# Mutational analysis of a minibinder against a response regulator receiver domain

The target is a bacterial response regulator receiver domain-containing protein.

Target sequence: MKKLLIVDDDESIQLLYQEEFKEEGYEVAEALNGESALEQFKQSPPDLVVLDIQMPGLNGIEVLRQMKMLNAAIPVIINSAYNEYKQDLGAWASDEYVVKSSDMSELKTAVRRLVG

Starting minibinder: PPLTRRQQRLLAELRREVLMVMEKRKPANEALERGDDAEYERVYAGYAADGLAEVKKIIARLRQ

The predicted pose of the binder on its target:
């Protein structure tokens, strides 16, 4: 069973994504901040990370960079409320960029493509 | 097994409620862009409890 790590300080997002991705057959772990995400990533490596950019403290771009330094092959989907970061992140080797939406199909498709 | 029609309706309601919380969070995210963590916490706290409570009610109904 594939394991997803959802990194987002928004508890409502965490609850929604747990329901959506557990229904798809994934194990779902949550991290409410970047520091917790990096700790969990090291202690219990996921198969894919869904990562919010805008968080207080250690932001998502820095989390992405550190995760790729620890495991360059790790699939990371940037999941942001804003489309405007998409072009800036092309050079940082995120595998996908998906804008947060009530239509979950784009995010689910990206996850399935990257981990199955 | 596939979701029932009831479960599908509740999940759609959940998606819409979470989107509303995200949209109300926009001023808080703008405070993060300015480095104003205190304003972020103030704006987020000012709406997050009500939205989260509604999300939790929908989750409870989904899991029945």
């Amino acid at each position: 069973m594939k394991k997803l790590l959802i990194v987002d300080d928004d508890e409502s997002i965490q609850l929604l994504y747990q329901e959506e991705f557990k229904e798809e057959g994934y194990e779902v772990a949550e991290a409410l901040n970047g520091e917790s995400a990096l700790e969990q990533f090291k202690q219990s490596p996921p198969d894919l990370v869904v990562l919010d950019i805008q968080m207080p403290g250690l932001n998502g771009i820095e989390v992405l960079r550190q995760m790729k330094m620890l495991n360059a092959a790790i699939p990371v989907i940037i999941n942001s409320a804003y489309n405007e970061y998409k072009q800036d992140l092309g050079a940082w080797a995120s595998d996908e960029y998906v804008v947060k939406s009530s239509d979950m199909s784009e995010l689910k498709t990206a996850v399935r493509r990257l981990v199955g | 097994p596939p979701l029932t029609r009831r479960q599908q309706r509740l999940l759609a309601e959940l998606r819409r409620e979470v989107l509303m919380v995200m949209e109300k969070r926009k001023p808080a995210n703008e405070a993060l862009e300015r480095g104003d963590d205190a304003e972020y916490e103030r704006v987020y706290a000012g709406y997050a409890a009500d939205g989260l409570a509604e999300v939790k009610k929908i989750i409870a109904r989904l899991r029945q």

All structures here are predictions, and the binding outcomes are computed from their interfaces rather than measured.

1. The first step makes L3R and L14F in the binder, whose loop residue L3 rests on target E23 while L14, in helix 1, lies against target L16 and E19. The result is predicted to bind more loosely than the starting design, which remains the current lead. R3 keeps its contact but sits near target K108, and F14 trades target E19 for L15. Either charge repulsion or the bulkier ring could be responsible.

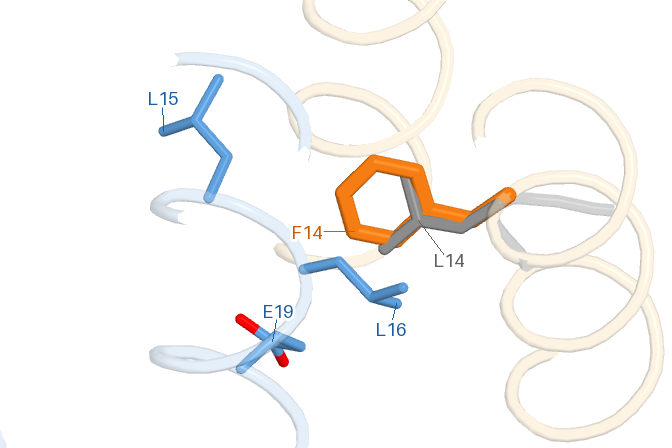
L14F beside target L15, L16 and E19, with the old side chain gray, the new one orange and target residues blue. In every panel, a dashed line is a polar contact in that particular model; a bond that most other predictions lack is treated as absent in the text.

2. V18N and I59T replace a helix 1 valine nestled against target S12, I13 and L16 and a helix 2 isoleucine touching target E19. With these mutations, the modelled complex appears far less stable than the current lead. The binder cannot be placed reliably, so its new contacts are unknown. Burying a polar amide against the target's isoleucine and leucine is a plausible cost.

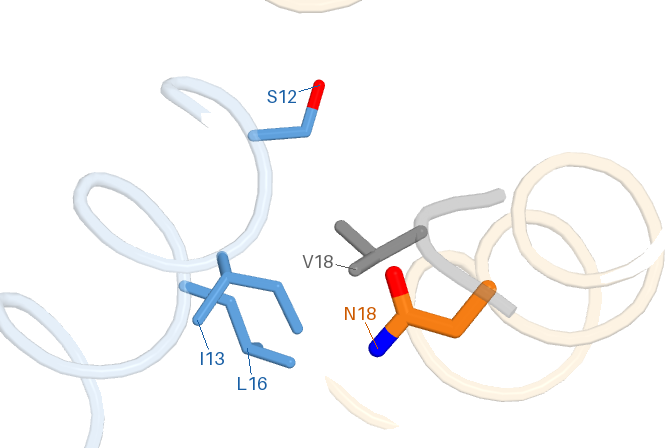
V18N, laid onto the earlier design's pose, with target S12, I13 and L16.

3. M22Y changes a helix 1 methionine lying on target I13 and K100, and I59K changes the residue facing target E19. The pair weakens predicted affinity. Y22 keeps target K100 but leaves I13 for A81, while K59 meets target L15 and forms a salt bridge with E19. A rigid ring may fit less well than flexible methionine, and the added salt bridge does not secure a net gain.

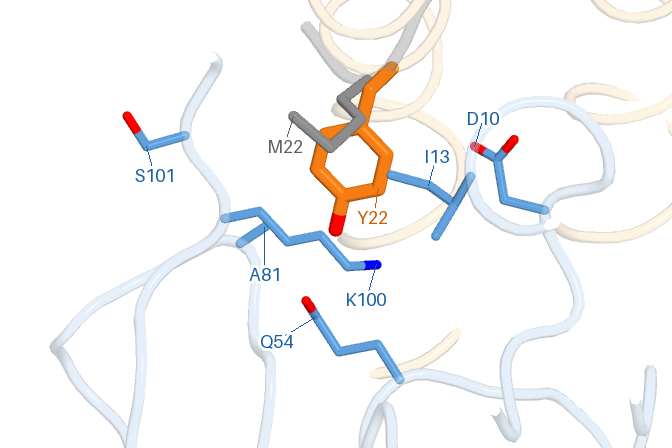
M22Y with target I13, A81 and K100.

4. R15N is paired with M22I. In helix 1, binder R15 forms a salt bridge with target E20 and touches S102 and M104, close to K108; binder M22 covers target I13 and K100. This variant is predicted to be a much looser binder than the current lead. No dependable binding geometry emerges, perhaps because asparagine lacks arginine's charge and both replacements have a shorter reach.

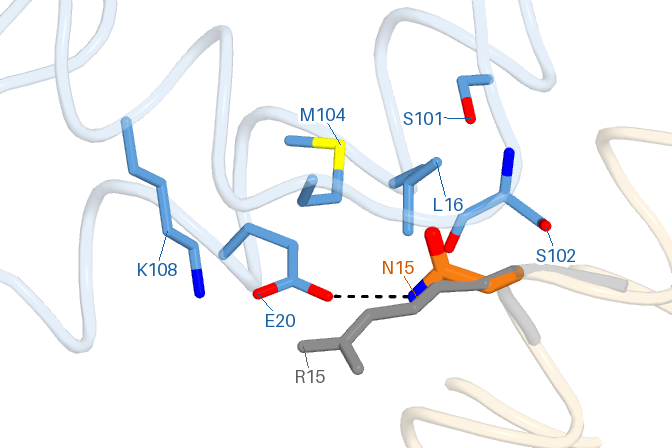
R15N with target E20, S102, M104 and K108.

5. K56R and I59V both lie in helix 2, where K56 pairs with target E11 and touches L15, and I59 meets target E19. Carrying them, the modelled complex appears more stable, and it becomes the current lead. R56 keeps the salt bridge without touching target L15, V59 still meets target E19, and binder R25 loses a salt bridge to target D8. These contacts do not explain the gain.

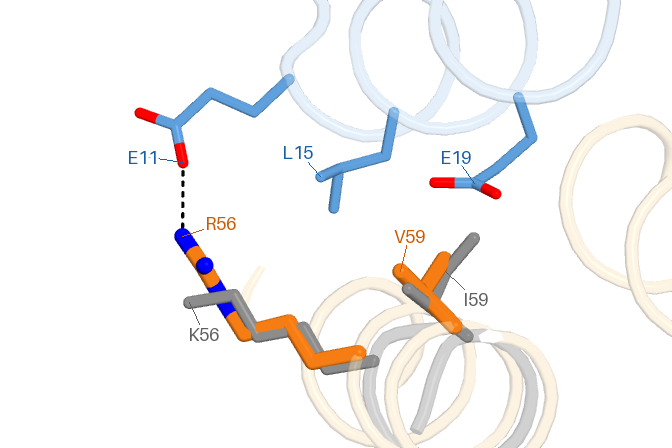
K56R and I59V with target E11, L15 and E19.

6. N29L replaces a helix 1 asparagine that lies against target Q54 and Y82 and hydrogen-bonds to the latter. R56K returns the partner of target E11 to lysine. Together they improve predicted affinity, so the current lead now differs from the start by N29L and I59V. L29 keeps both neighbours without the hydrogen bond, and K56 merely grazes target L15. Nonpolar packing against the tyrosine ring may be worth more than the lost polar bonds, although the leucine is not tested alone.

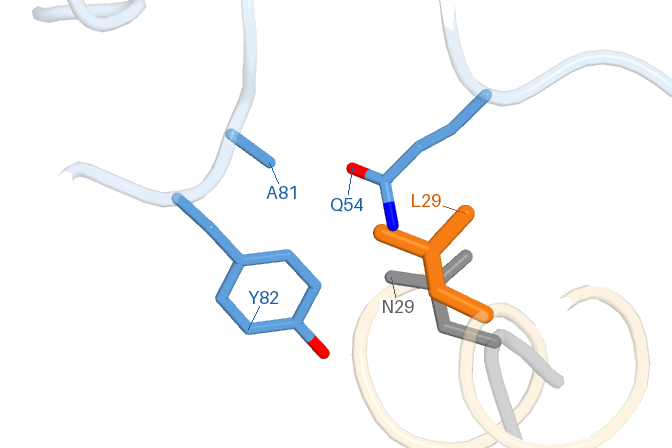
N29L with target Q54, A81 and Y82.

7. M22Y is next combined with L52A. In the current lead, M22 touches target K100, and L52 in helix 2 covers target E11 and S12. The resulting binder is predicted to hold the target far more loosely. Y22 reaches target D10, I13 and A81 and hydrogen-bonds to K100, but A52 scarcely reaches its neighbours. Binder R25 and R63 also lose packing on target D10 and E19, respectively. The tyrosine's extra contacts apparently cannot offset thinner packing elsewhere.

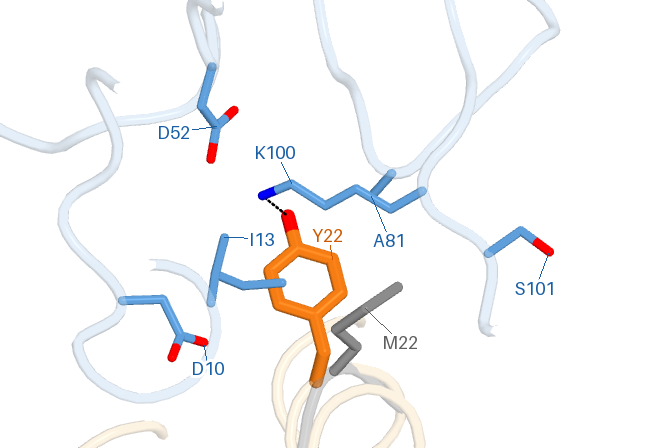
M22Y with target D10, I13, A81 and K100.

8. V18I enlarges the valine facing target S12, I13 and L16, while L32D replaces a helix 1 leucine on target Q54, M55 and P56. The complex appears much less stable in the prediction than the current lead. I18 loses target I13, D32 retains only target P56, and binder K26 and L29 lose contacts with target Y82, although binder Y47 gains hydrogen bonds. Crowding at position 18 and a charge in place of hydrophobic packing could both contribute.

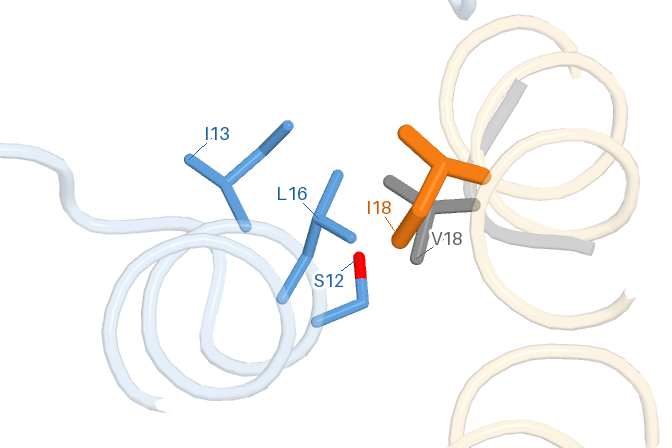
V18I with target S12, I13 and L16.

9. R15A removes the arginine paired with target E20, and K26R alters a helix 1 residue whose backbone hydrogen-bonds to target Y82. These mutations lower computed affinity. A15 touches target L16 and S102, and R26 leans on target Y82. The missing salt bridge is a likely cause, since alanine offers neither charge nor length.

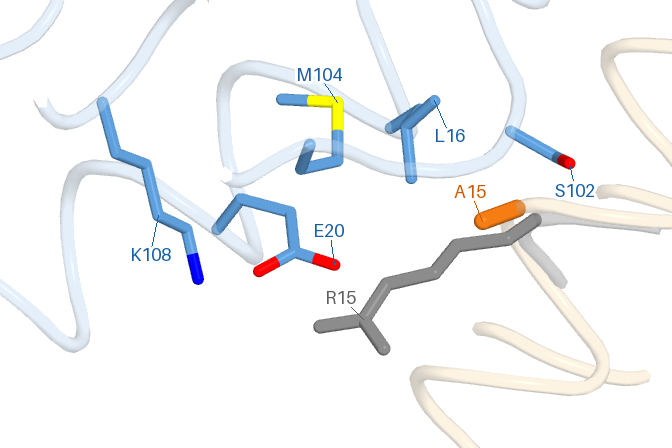
R15A with target L16, E20, S102 and M104.

10. V18F puts a ring where valine meets target S12, I13 and L16, and Y44R replaces a helix 2 tyrosine hydrogen-bonded to target D10. The product is expected to bind far less tightly than the current lead. F18 leaves target S12 and extends to S101 and S102, while R44 forms a salt bridge with target D9 and hydrogen-bonds to its backbone. Binder L11, R15 and R25 each lose packing, suggesting that the ring disturbs the seating of helix 1.

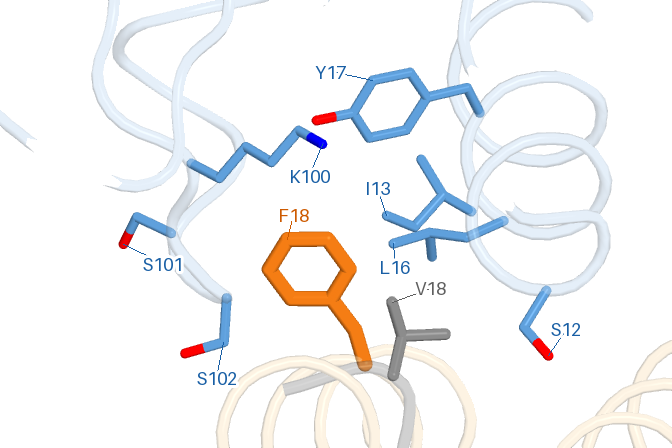
V18F with target S12, I13, L16, S101 and S102.

11. R25N replaces the helix 1 arginine that forms salt bridges with target D8, D9 and D10, and L62Y enlarges a helix 2 residue just brushing target E19. With both, the modelled complex appears less stable than the current lead. N25 makes no lasting contact, whereas Y62 settles against target E19. Leaving the acidic loop without its positive partner probably costs more than this packing returns.

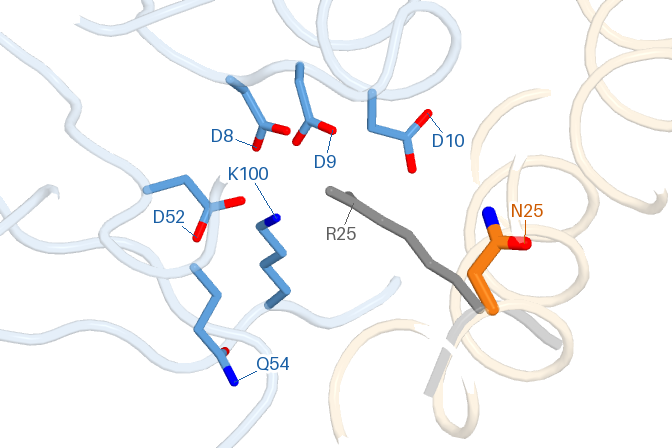
R25N with target D8, D9, D10 and K100.

12. R25M and Y44S both concern the target's acidic loop, where the arginine engages D8, D9 and D10 and the tyrosine bonds to D10. The combination sharply weakens predicted affinity. Neither new side chain stays in contact with the target. Methionine is long but uncharged, which suggests that reach alone is insufficient at position 25, though the tyrosine's loss may also matter.

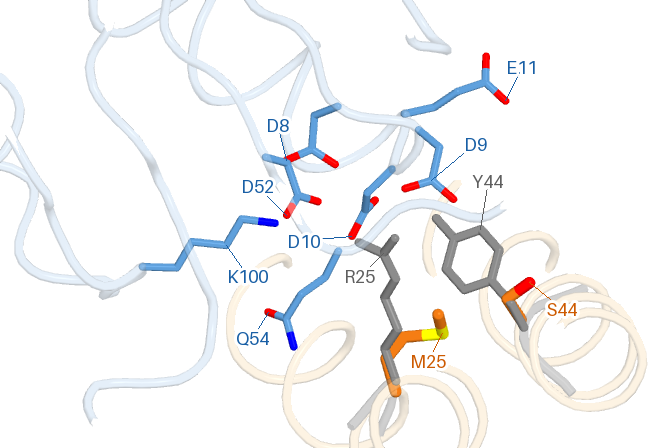
R25M and Y44S with target D8, D9, D10 and E11.

13. R15S shortens the partner of target E20. D37N neutralizes a helix 2 aspartate that rests on target P56 and hydrogen-bonds to the backbone of G57. This design is predicted to be a far looser binder than the current lead. S15 touches only target S102, and N37 loses the hydrogen bond and only skims target P56. Polar anchors at both ends of the interface seem to be weakened at once.

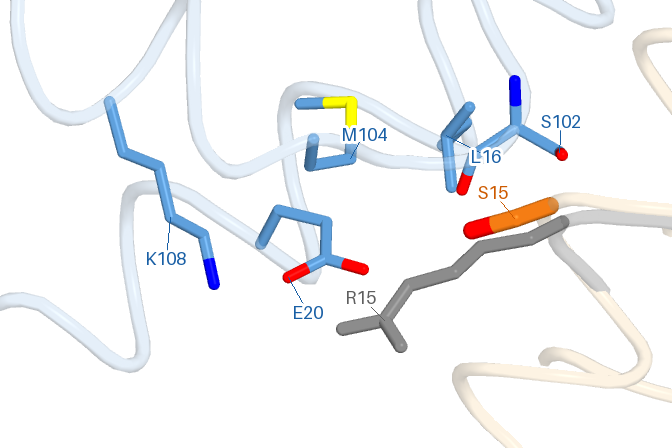
R15S with target E20, S102 and M104.

14. L11V trims a helix 1 leucine lying on target E20, and R25E reverses the charge facing target D8, D9 and D10. The modelled complex carrying them appears far less stable than the current lead. Its arrangement is too uncertain to assign contacts, but a glutamate would be expected to repel the clustered aspartates.

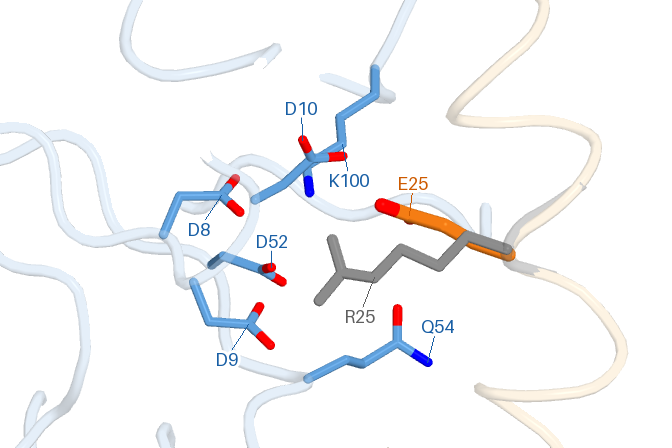
R25E with target D8, D9, D10 and K100.

15. R15Y replaces the arginine bridging to target E20, and K26G the lysine whose backbone bonds to target Y82. The mutations greatly reduce computed affinity, and the binder finds no well-defined position. Tyrosine cannot supply the salt bridge, and glycine tends to destabilize helices, so either could be at fault.

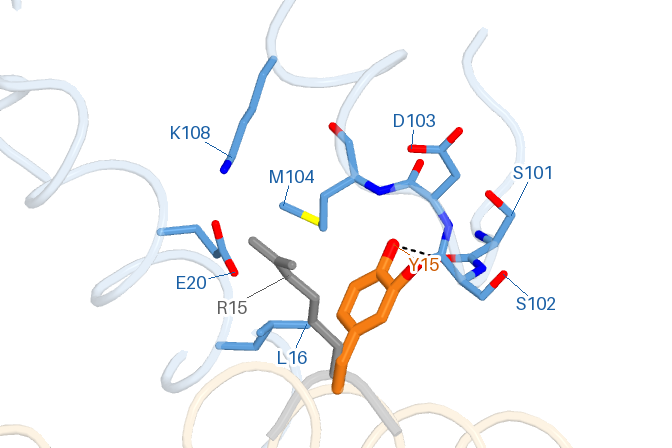
R15Y with target E20, S102, M104 and K108.

16. V18Q makes the residue against target S12, I13 and L16 polar. Y40H replaces a helix 2 tyrosine that lies on target D9 and P56 and hydrogen-bonds to the aspartate. The resulting binder is predicted to be much looser than the current lead. Q18 keeps the same neighbours, while H40 retains only target P56. A polar group on a hydrophobic patch may be costly even when contacts persist, and the lost hydrogen bond could add to the penalty.

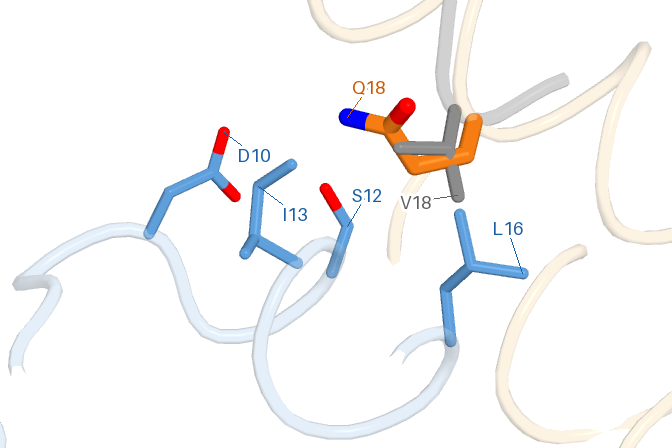
V18Q with target S12, I13 and L16.

17. L29I changes the branching of the leucine on target Q54 and Y82, and E41I replaces a helix 2 glutamate in marginal contact with target P56. With this pair, the predicted complex appears much less stable than the current lead. No trustworthy placement is obtained, so contacts cannot explain the large drop.

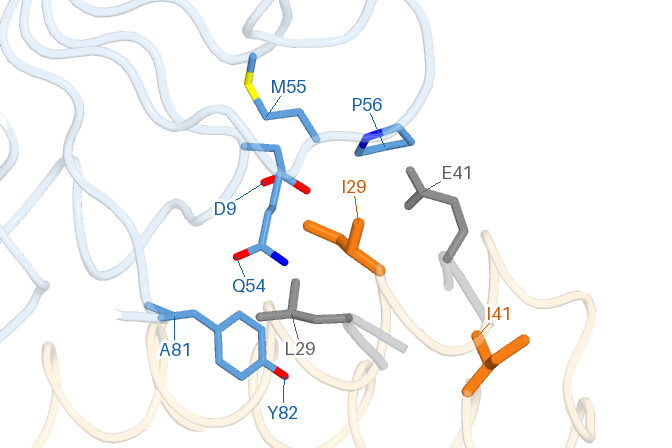
L29I and E41I, laid onto the earlier design's pose, with target Q54, P56 and Y82.

18. P1S changes the binder's first residue, which has no consistent target contact, and Y44K replaces the tyrosine hydrogen-bonded to target D10. They improve predicted affinity, and both enter the current lead. S1 remains unengaged, while K44 forms a salt bridge with target D9 and hydrogen-bonds to its backbone. Added positive charge at the acidic loop is a plausible reason, though the mutations are not separated. Arginine makes the same contacts in step 10, so the loss there may stem from V18F.

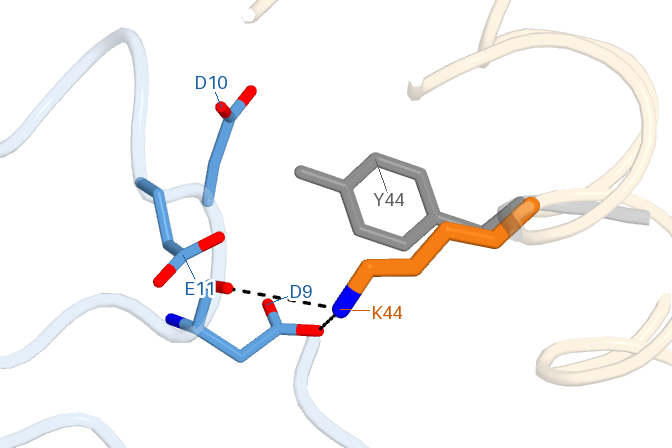
Y44K with target D9, D10 and E11.

19. L29R replaces the leucine on target Q54 and Y82, and E41K reverses a negative charge that now lies near target D9. The variant is predicted to bind more loosely than the current lead. R29 keeps only target Y82, and K41 finds no stable partner on the target. Any relief of repulsion seems too small to offset poorer packing at position 29.

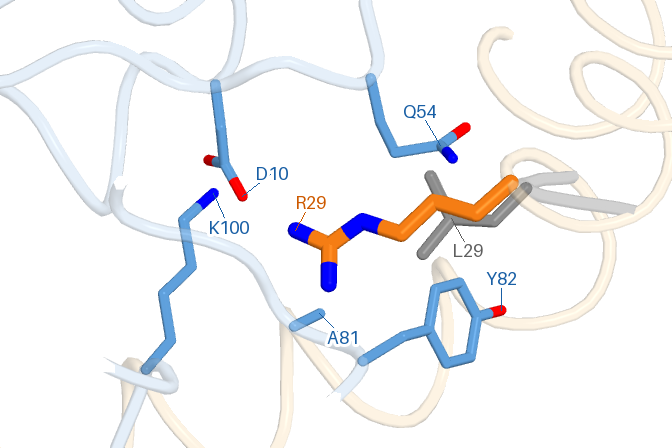
L29R with target D10, Q54 and Y82.

The best design overall comes from step 18. It carries P1S, N29L, Y44K and I59V, has a confidently modelled interface, and is predicted to bind far better than the start.

Final sequence: SPLTRRQQRLLAELRREVLMVMEKRKPALEALERGDDAEYERVKAGYAADGLAEVKKIVARLRQ

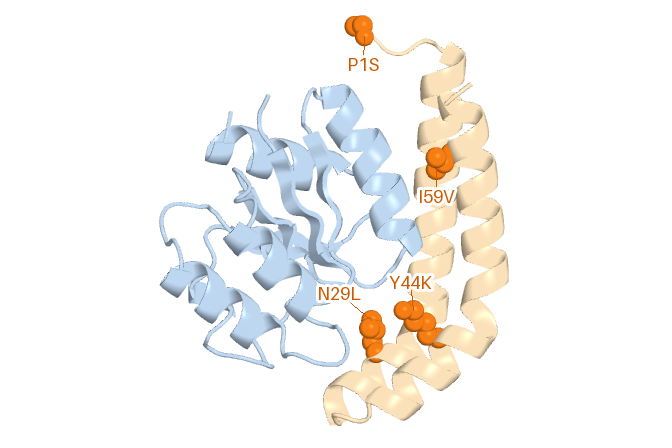
The whole final complex, with the target pale blue, the binder pale orange and the side chains that differ from the start as orange spheres.

Because every step combines mutations, the preferences of individual positions remain inferences. The predictions favor long, positive binder side chains where they can reach target acids: R25 and K44 at the loop containing target D9 and D10, and R15 at target E20. They also favor keeping the hydrogen bonds from binder Y40 to target D9 and from binder D37 to the backbone of target G57.

For packing, the predictions favor nonpolar side chains of suitable size. In helix 1 these are a compact V18 against target I13 and L16, a flexible M22 over target I13 and K100, L14 on target L16, L29 on target Q54 and Y82, and L32 along target Q54 to P56. In helix 2, L52 and V59 rest on target E11 and E19, respectively. The predictions disfavor designs that put larger or polar residues at binder position 18, add rings at 14 or 22, replace the leucines at 29, 32 or 52, or give up the arginine at 15 or 25.